# Fitting an antibody to a helix-turn-helix surface

How can an antibody grip a small helical surface where charged side chains, hydrophobic patches and exposed backbone lie side by side? Every polar group it covers gives up water and needs a partner in return. That is the problem posed by this target, a helix-turn-helix domain-containing protein. All structures and binding effects here are a prediction model's plausible guesses, not measurements.

Target sequence: MDKERLEIPVWEKMNLTVEEAAAYSNIGIRTLQDKLREPGCPFVIKIGNRKLVKRKAFEKYIEQNIRL

Starting antibody Fv: VH: EVQLLESGGGLVQPGGSLRLSCAASGFTVDEYEMSWVRQAPGKGLEWVSSISPELDSNYYADSVKGRFTISRDNSKNTLYLQMNSLRAEDTAVYYCARDYYPEKEPTIPFAVWGQGTTVTVSS VL: QAVLTQPASLSASPGASASLTCTLRSGINVFLQTIYWYQQKPGSPPQYLLRYYSDSSKQQGSGVPSRFSGSKDASANAGILLISGLQSEDEADYYCMIDFVDSDVFGGGTKLTVL

Predicted starting complex, target first:
Amino acid sequence: MDKERLEIPVWEKMNLTVEEAAAYSNIGIRTLQDKLREPGCPFVIKIGNRKLVKRKAFEKYIEQNIRL
Amino acid sequence: EVQLLESGGGLVQPGGSLRLSCAASGFTVDEYEMSWVRQAPGKGLEWVSSISPELDSNYYADSVKGRFTISRDNSKNTLYLQMNSLRAEDTAVYYCARDYYPEKEPTIPFAVWGQGTTVTVSS
Amino acid sequence: QAVLTQPASLSASPGASASLTCTLRSGINVFLQTIYWYQQKPGSPPQYLLRYYSDSSKQQGSGVPSRFSGSKDASANAGILLISGLQSEDEADYYCMIDFVDSDVFGGGTKLTVL
Repeated sequence: MDKERLEIPVWEKMNLTVEEAAAYSNIGIRTLQDKLREPGCPFVIKIGNRKLVKRKAFEKYIEQNIRL
Repeated sequence: EVQLLESGGGLVQPGGSLRLSCAASGFTVDEYEMSWVRQAPGKGLEWVSSISPELDSNYYADSVKGRFTISRDNSKNTLYLQMNSLRAEDTAVYYCARDYYPEKEPTIPFAVWGQGTTVTVSS
Repeated sequence: QAVLTQPASLSASPGASASLTCTLRSGINVFLQTIYWYQQKPGSPPQYLLRYYSDSSKQQGSGVPSRFSGSKDASANAGILLISGLQSEDEADYYCMIDFVDSDVFGGGTKLTVL
């Protein structure tokens, strides 16, 4: 019996992979990986050995960093 | 000491194939993001492809997708670029490059470079 | 439209300053990007100079003189490489680079001439 996987649009996901966050933001994967490793990163969540991007916190970070 | 040595360049006709090699020493190729960057004669730098060990993923410039394949052989500590369906526009010096990961600092991309190997695609 | 645009050439006198621009395409905000800079002299591979994200997040390459520095110009949507106290050995090609989604993108390069 095959398992079916729900398809949720990126803008509706709670957590994004690094690749999804990069595509969502036009920020590069390397830059995001560096940011996720920074102490106090506001949008990182660790699940096991994997780092994911909390979408709503990430959106707030972007909004704050595009203001001069 | 970290070193990268490219080989496998040469003269090839359009539509032909070549495989470039980048022999690594002083580190293991499966622990670092590694890349191919090319430079056509008298022109600027163009990123071609990268292989990311952390994400277990390969990335390609649009100009080479479907024609080039990046790979590595951990037992030989070597990075490869398989180039198929070569075009005159692929004529360039091909550099192998490695990222550097400073402790508690962001990544330095293309921190170490080889001396390059020349590919000429000509009738 | 190119992702990164650099002027093809720039000239400046010894001891003066040169300001090399790297303009990002409309729709890519310079303040979300780390700008990497590389120097290339004839017959040699490129060499990493520095990266700049902000004054609190920047890094100088090993052995790169402090007269090289990075910044950003918000009004131009551009990264800037400033070279002060120009010396003859600074004559080279200079490339900016960003990682952009799953790709790495170089600018076209600026040939700096020191006269």

HC and LC mark the binder's heavy and light chains, each numbered sequentially. At the start, HC Glu33, HC Asp99 and LC Asp104 form salt bridges with target Arg30, while CDR-L3 lies along the target loop from Asn26 to Gly28. Each design is built on and compared with the best so far, called the reference.

## Design 1

What happens to binding with HC Pro106 to Glu, HC Thr107 to Ser and LC Asn29 to Ile? It is predicted to weaken, so the reference stays.

In the reference's CDR-H3, Pro106 rests on target Asp34, and Thr107 touches target Arg30 and hydrogen-bonds to Asp34 and Arg37. LC Asn29 in CDR-L1 meets target Ile66. The variant cannot be placed reliably, and no single edit can be blamed.

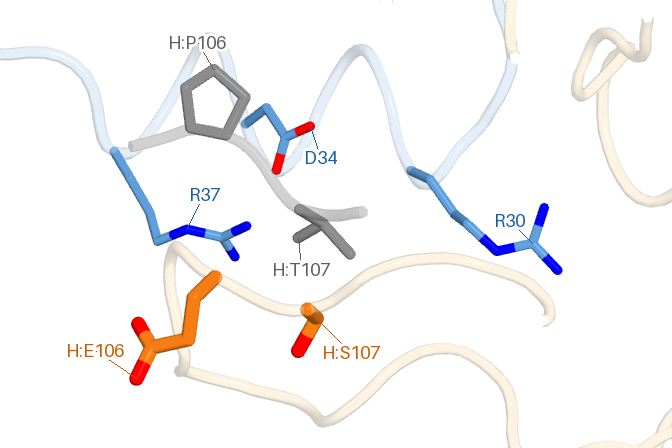
HC Thr107 to Ser and Pro106 to Glu near target Arg30, Asp34 and Arg37, with old side chains gray, new ones orange and target residues blue. Each close-up shows one of several predicted models, with close polar atoms joined by dashes; the discussion ignores those that don't recur across predictions.

## Design 2

Is a variant with HC Leu55 to Asp, LC Phe31 to Gly and LC Asp99 to Thr likely to gain or lose affinity? A large loss is predicted, and the edits are dropped.

HC Leu55 originally lies against target Gln33, and LC Phe31 against target Leu68. LC Asp99 in CDR-L3 hydrogen-bonds to target Gly28, Arg30 and Thr31. No dependable pose emerges, perhaps because these separate footholds are disturbed together.

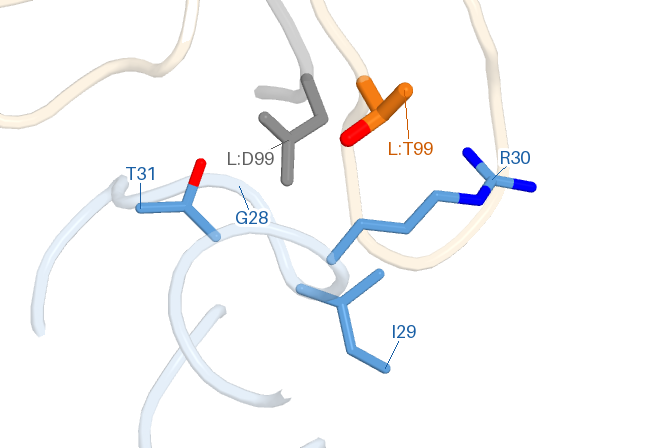
LC Asp99 to Thr beside target Gly28, Ile29, Arg30 and Thr31.

## Design 3

Should I prioritize HC Thr107 to His with LC Asp102 to Phe? Yes, predicted binding rises, and this becomes the reference.

LC Asp102 in CDR-L3 only grazes target Ile29, whereas Phe packs against Ile29 and Glu19. Replacing an acid near a glutamate with a nonpolar ring plausibly helps. HC His107 retains only the backbone hydrogen bond to target Asp34, which also gains a salt bridge from LC Arg51. This comparison cannot divide the credit.

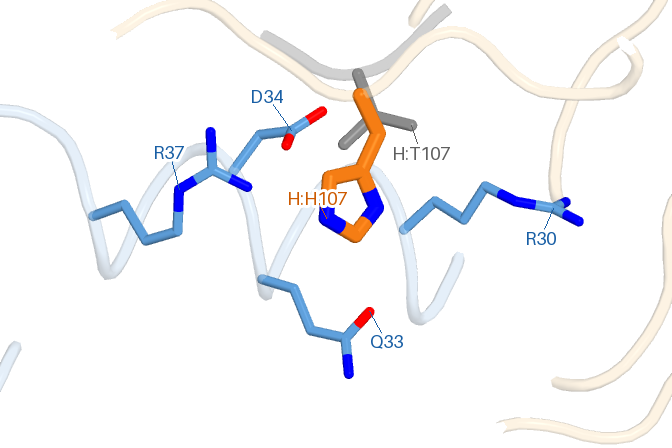
HC Thr107 to His near target Arg30, Gln33, Asp34 and Arg37.

## Design 4

Would LC Ser57 to Ala be preferred over the reference? No, the reference is predicted to bind better and is kept.

This CDR-L2 serine hydrogen-bonds to target Glu38. Alanine still touches the glutamate but has no hydroxyl to offer. That probably contributes to the loss, along with vanished hydrogen bonds to target Asn26, Gly28 and Gln33.

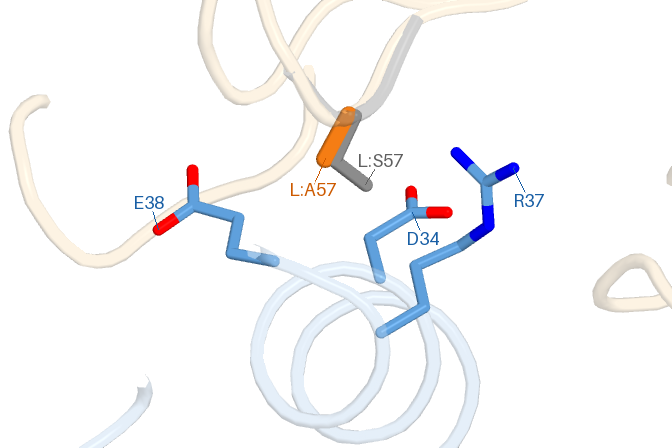
LC Ser57 to Ala near target Asp34, Arg37 and Glu38, with the old binder overlaid on the new pose.

## Design 5

What happens if we go with HC Leu55 to Val, HC Pro109 to Trp and LC Phe102 to Arg? Modelled binding gets much weaker, so none is retained.

HC Leu55 and LC Phe102 both cover target Glu19 and Ile29 in the reference, and HC Pro109 sits against target Arg30. Lost nonpolar cover or crowding by tryptophan could be responsible, but the new pose is too uncertain to tell.

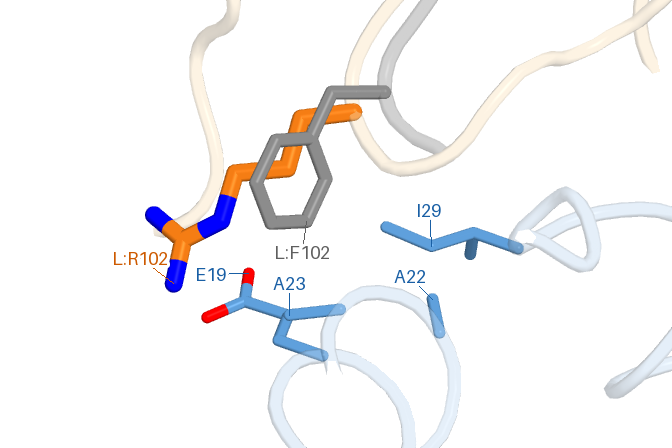
LC Phe102 to Arg beside target Glu19, Ala22, Ala23 and Ile29.

## Design 6

Is affinity likely to rise or fall with HC His107 to Thr and LC Val101 to Gly? It is expected to fall sharply, and the reference stands.

Before the edits, HC His107 makes a backbone hydrogen bond to target Asp34. LC Val101 touches target Ala22, Ala23 and Asn26 and pairs with the backbone of target Ile29. With no trustworthy pose afterward, the contacts cannot identify the cause.

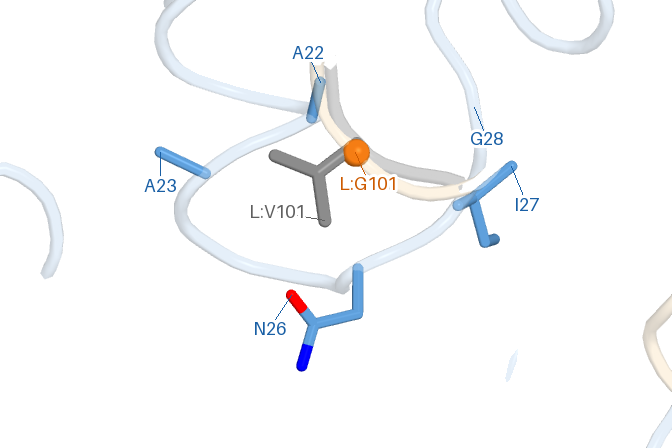
LC Val101 to Gly near target Ala22, Ala23 and Asn26 to Gly28.

## Design 7

Does LC Asp99 to Val deserve priority? No, predicted binding falls steeply, and the edit is discarded.

The aspartate sits at the start of a target helix, hydrogen-bonding to the backbone of Arg30 and Thr31 and to the Thr31 side chain. A carboxylate suits the exposed amides at such a helix end. Valine cannot cap them, which may explain why no convincing pose is found.

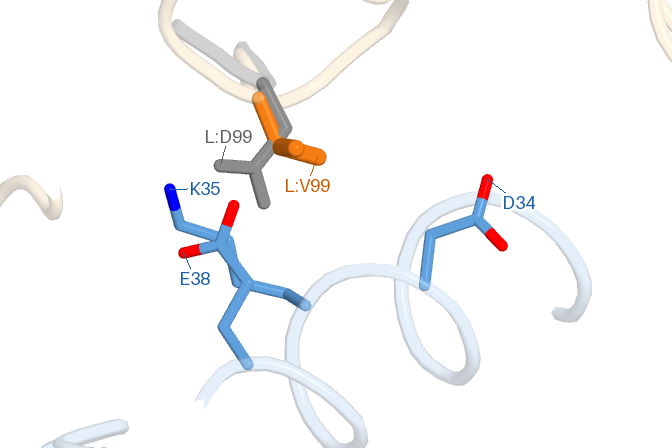
LC Asp99 to Val with target Asp34, Lys35 and Glu38, the old binder overlaid on the new pose.

## Design 8

Would HC Glu54 to Asp engage the target better than the reference? Yes, it is predicted to bind better and is carried forward.

Shortening this CDR-H2 acid removes its hydrogen bond to target Gln33 and leaves it without a lasting contact. Elsewhere, LC Leu32 picks up packing against target Asn65. These changes do not clearly explain the gain.

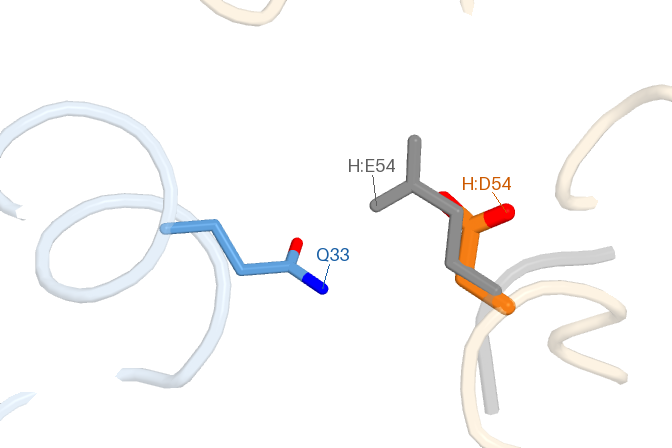
HC Glu54 to Asp near target Gln33.

## Design 9

What does LC Phe100 to His do to binding? The prediction is much weaker binding, so Phe stays.

Both rings at this CDR-L3 position lie against target Asn26, and histidine adds a hydrogen bond to its backbone. However, LC Gln33 loses its own bond to that backbone, and packing on target Gln33 and Asn65 is lost elsewhere. The site may prefer the larger, less polar ring.

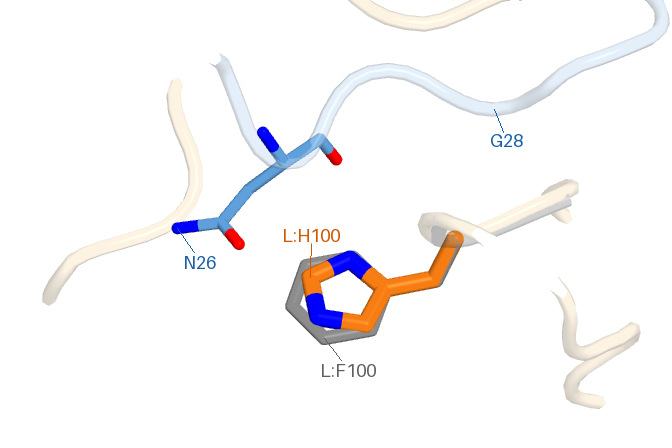
LC Phe100 to His beside target Asn26 and Gly28.

## Design 10

Are HC Ser57 to Tyr, HC Lys104 to Gln and LC Gln33 to Leu likely to add or cost affinity? They are predicted to cost a great deal and are set aside.

HC Ser57's hydrogen bond to target Glu19 disappears, as does LC Gln33's to the target Asn26 backbone. The leucine merely brushes target Ile27 and Thr31. HC Gln104 gains a backbone hydrogen bond to target Arg37, but the whole pose shifts, obscuring each edit's share.

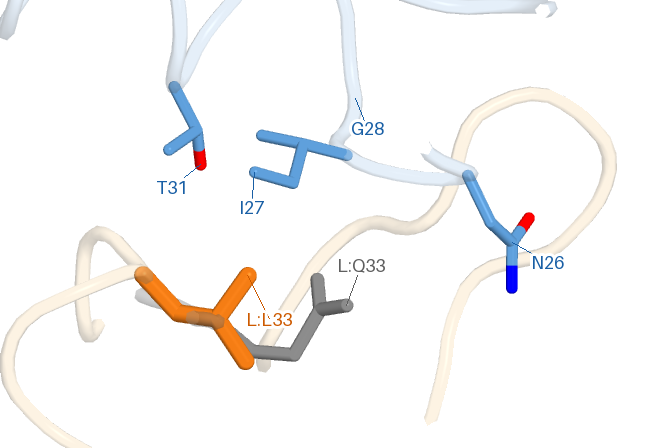
LC Gln33 to Leu near target Asn26, Ile27, Gly28 and Thr31.

## Design 11

Should I prioritize HC Tyr32 to Ile, HC Glu33 to Phe and LC Val101 to Gly? Yes, computed binding improves, making this the reference.

In CDR-H1, position 32 has no stable contact either way, and Phe33 gives up the salt bridge to target Arg30. LC Gly101 loses valine's packing and switches its backbone pairing from target Ile29 to Asn26, while LC Phe102 spreads onto target Ala22 and Ala23. Glycine may make room for that ring, but it also appears in the much weaker Design 6, so credit belongs to the combination.

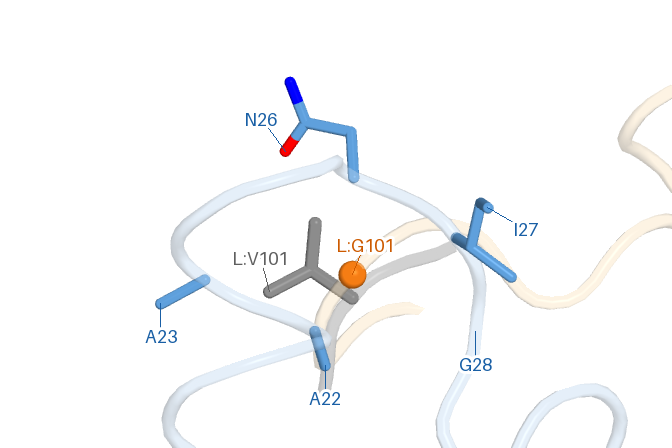
LC Val101 to Gly beside target Ala22, Ala23 and Asn26 to Gly28.

## Design 12

Would LC Phe100 to His be preferred over this new reference? No, the reference is expected to bind far better and remains.

Histidine again keeps the packing on target Asn26 and adds a bond to its backbone, this time without evident losses elsewhere. The contacts alone do not explain the drop, though stripping water from a polar ring may cost more than the bond repays.

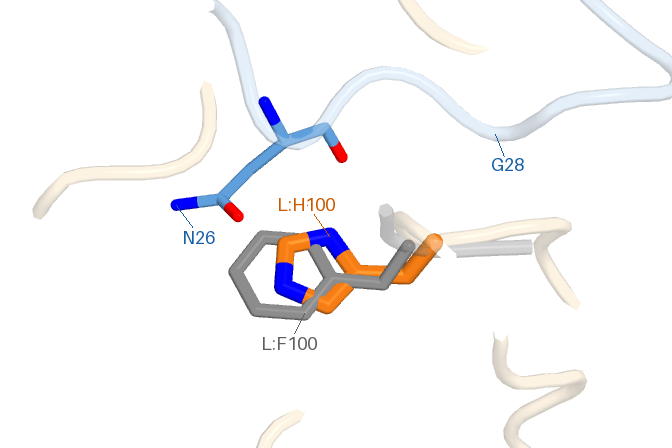
LC Phe100 to His near target Asn26 and Gly28.

## Design 13

What happens with HC Glu31 to Asp and LC Ser103 to Glu? Predicted binding weakens, and neither edit is kept.

Neither position, in CDR-H1 and CDR-L3 respectively, contacts the target consistently before or after. Any effect seems indirect: target Asp34 gains packing from HC Pro106 but loses its hydrogen bond from HC Tyr101 and its salt bridge with LC Arg51.

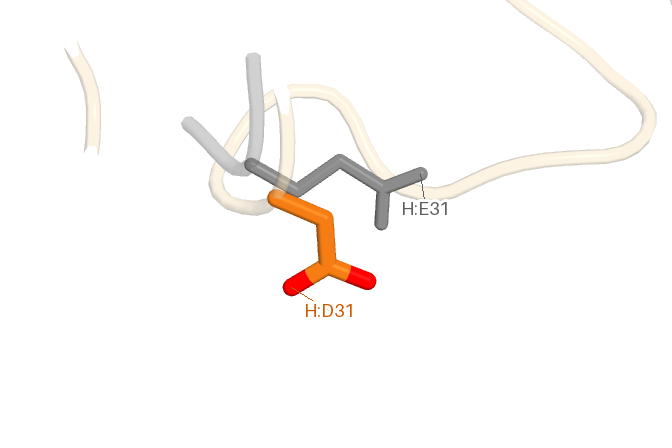
HC Glu31 to Asp, with no target residue near enough to draw.

## Design 14

Is HC Asp99 to Tyr likely to gain or lose affinity? A large loss is predicted, so Asp stays.

This CDR-H3 aspartate forms a salt bridge with target Arg30, whereas tyrosine only leans on it. The arginine probably needs the countercharge. The bulkier ring may also disturb the loop, since HC Tyr101 loses its hydrogen bonds to target Gln33 and Asp34.

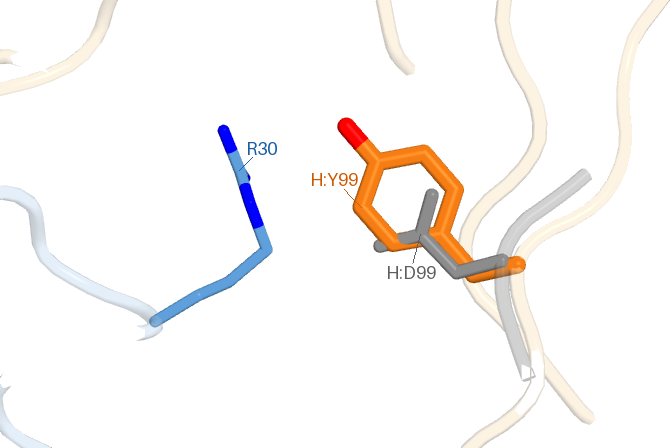
HC Asp99 to Tyr beside target Arg30.

## Design 15

Is HC His107 to Thr worth prioritizing? No, modelled binding falls greatly, and His is retained.

In this reference, histidine packs against target Arg30 and hydrogen-bonds to target Gln33. Threonine loses both contacts, keeping the backbone bond to target Asp34 and adding a side-chain bond there. HC Tyr101 also loses its bonds to target Gln33 and Asp34, suggesting that histidine helps organize CDR-H3.

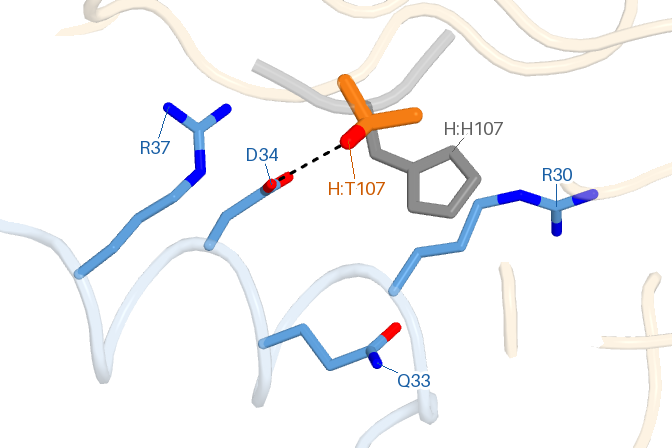
HC His107 to Thr near target Arg30, Gln33, Asp34 and Arg37.

## The resulting binder

Design 11 is the best overall, predicted to bind far better than the start, with moderate confidence in its interface. It carries HC Tyr32 to Ile, Glu33 to Phe, Glu54 to Asp and Thr107 to His, plus LC Val101 to Gly and Asp102 to Phe.

Final sequence: VH: EVQLLESGGGLVQPGGSLRLSCAASGFTVDEIFMSWVRQAPGKGLEWVSSISPDLDSNYYADSVKGRFTISRDNSKNTLYLQMNSLRAEDTAVYYCARDYYPEKEPHIPFAVWGQGTTVTVSS VL: QAVLTQPASLSASPGASASLTCTLRSGINVFLQTIYWYQQKPGSPPQYLLRYYSDSSKQQGSGVPSRFSGSKDASANAGILLISGLQSEDEADYYCMIDFGFSDVFGGGTKLTVL

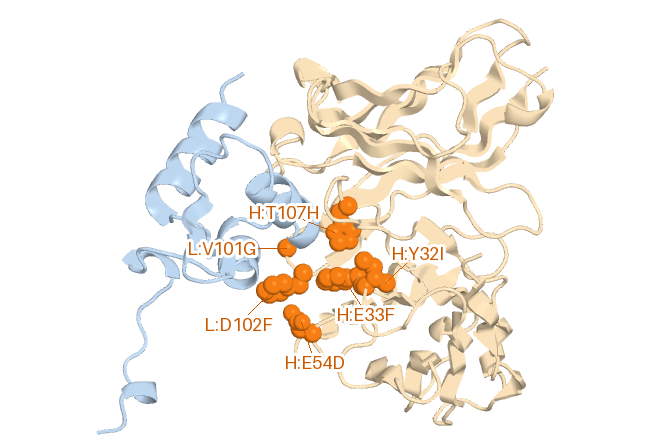
The final complex, with the target pale blue, the binder pale orange and side chains changed from the start as orange spheres.

## What this target wants

The predictions favor well-placed acids around target Arg30 and Thr31: HC Asp99 for a salt bridge, joined by the untested LC Asp104, and LC Asp99 to cap the helix. Along that helix, they favor histidine at HC 107 and a hydroxyl at LC 57 facing target Glu38.

Near target Asn26 they prefer phenylalanine at LC 100. Another at LC 102, beside Gly101, covers target Ala22, Ala23 and Ile29, although neither of these two residues is tested alone. At HC 54, the shorter acid fares better for unclear reasons.

The predictions argue against replacing either Asp99 with an uncharged residue, putting histidine at LC 100, or loosening HC Tyr101 from target Gln33 and Asp34. An added hydrogen bond alone is no guarantee of better predicted binding.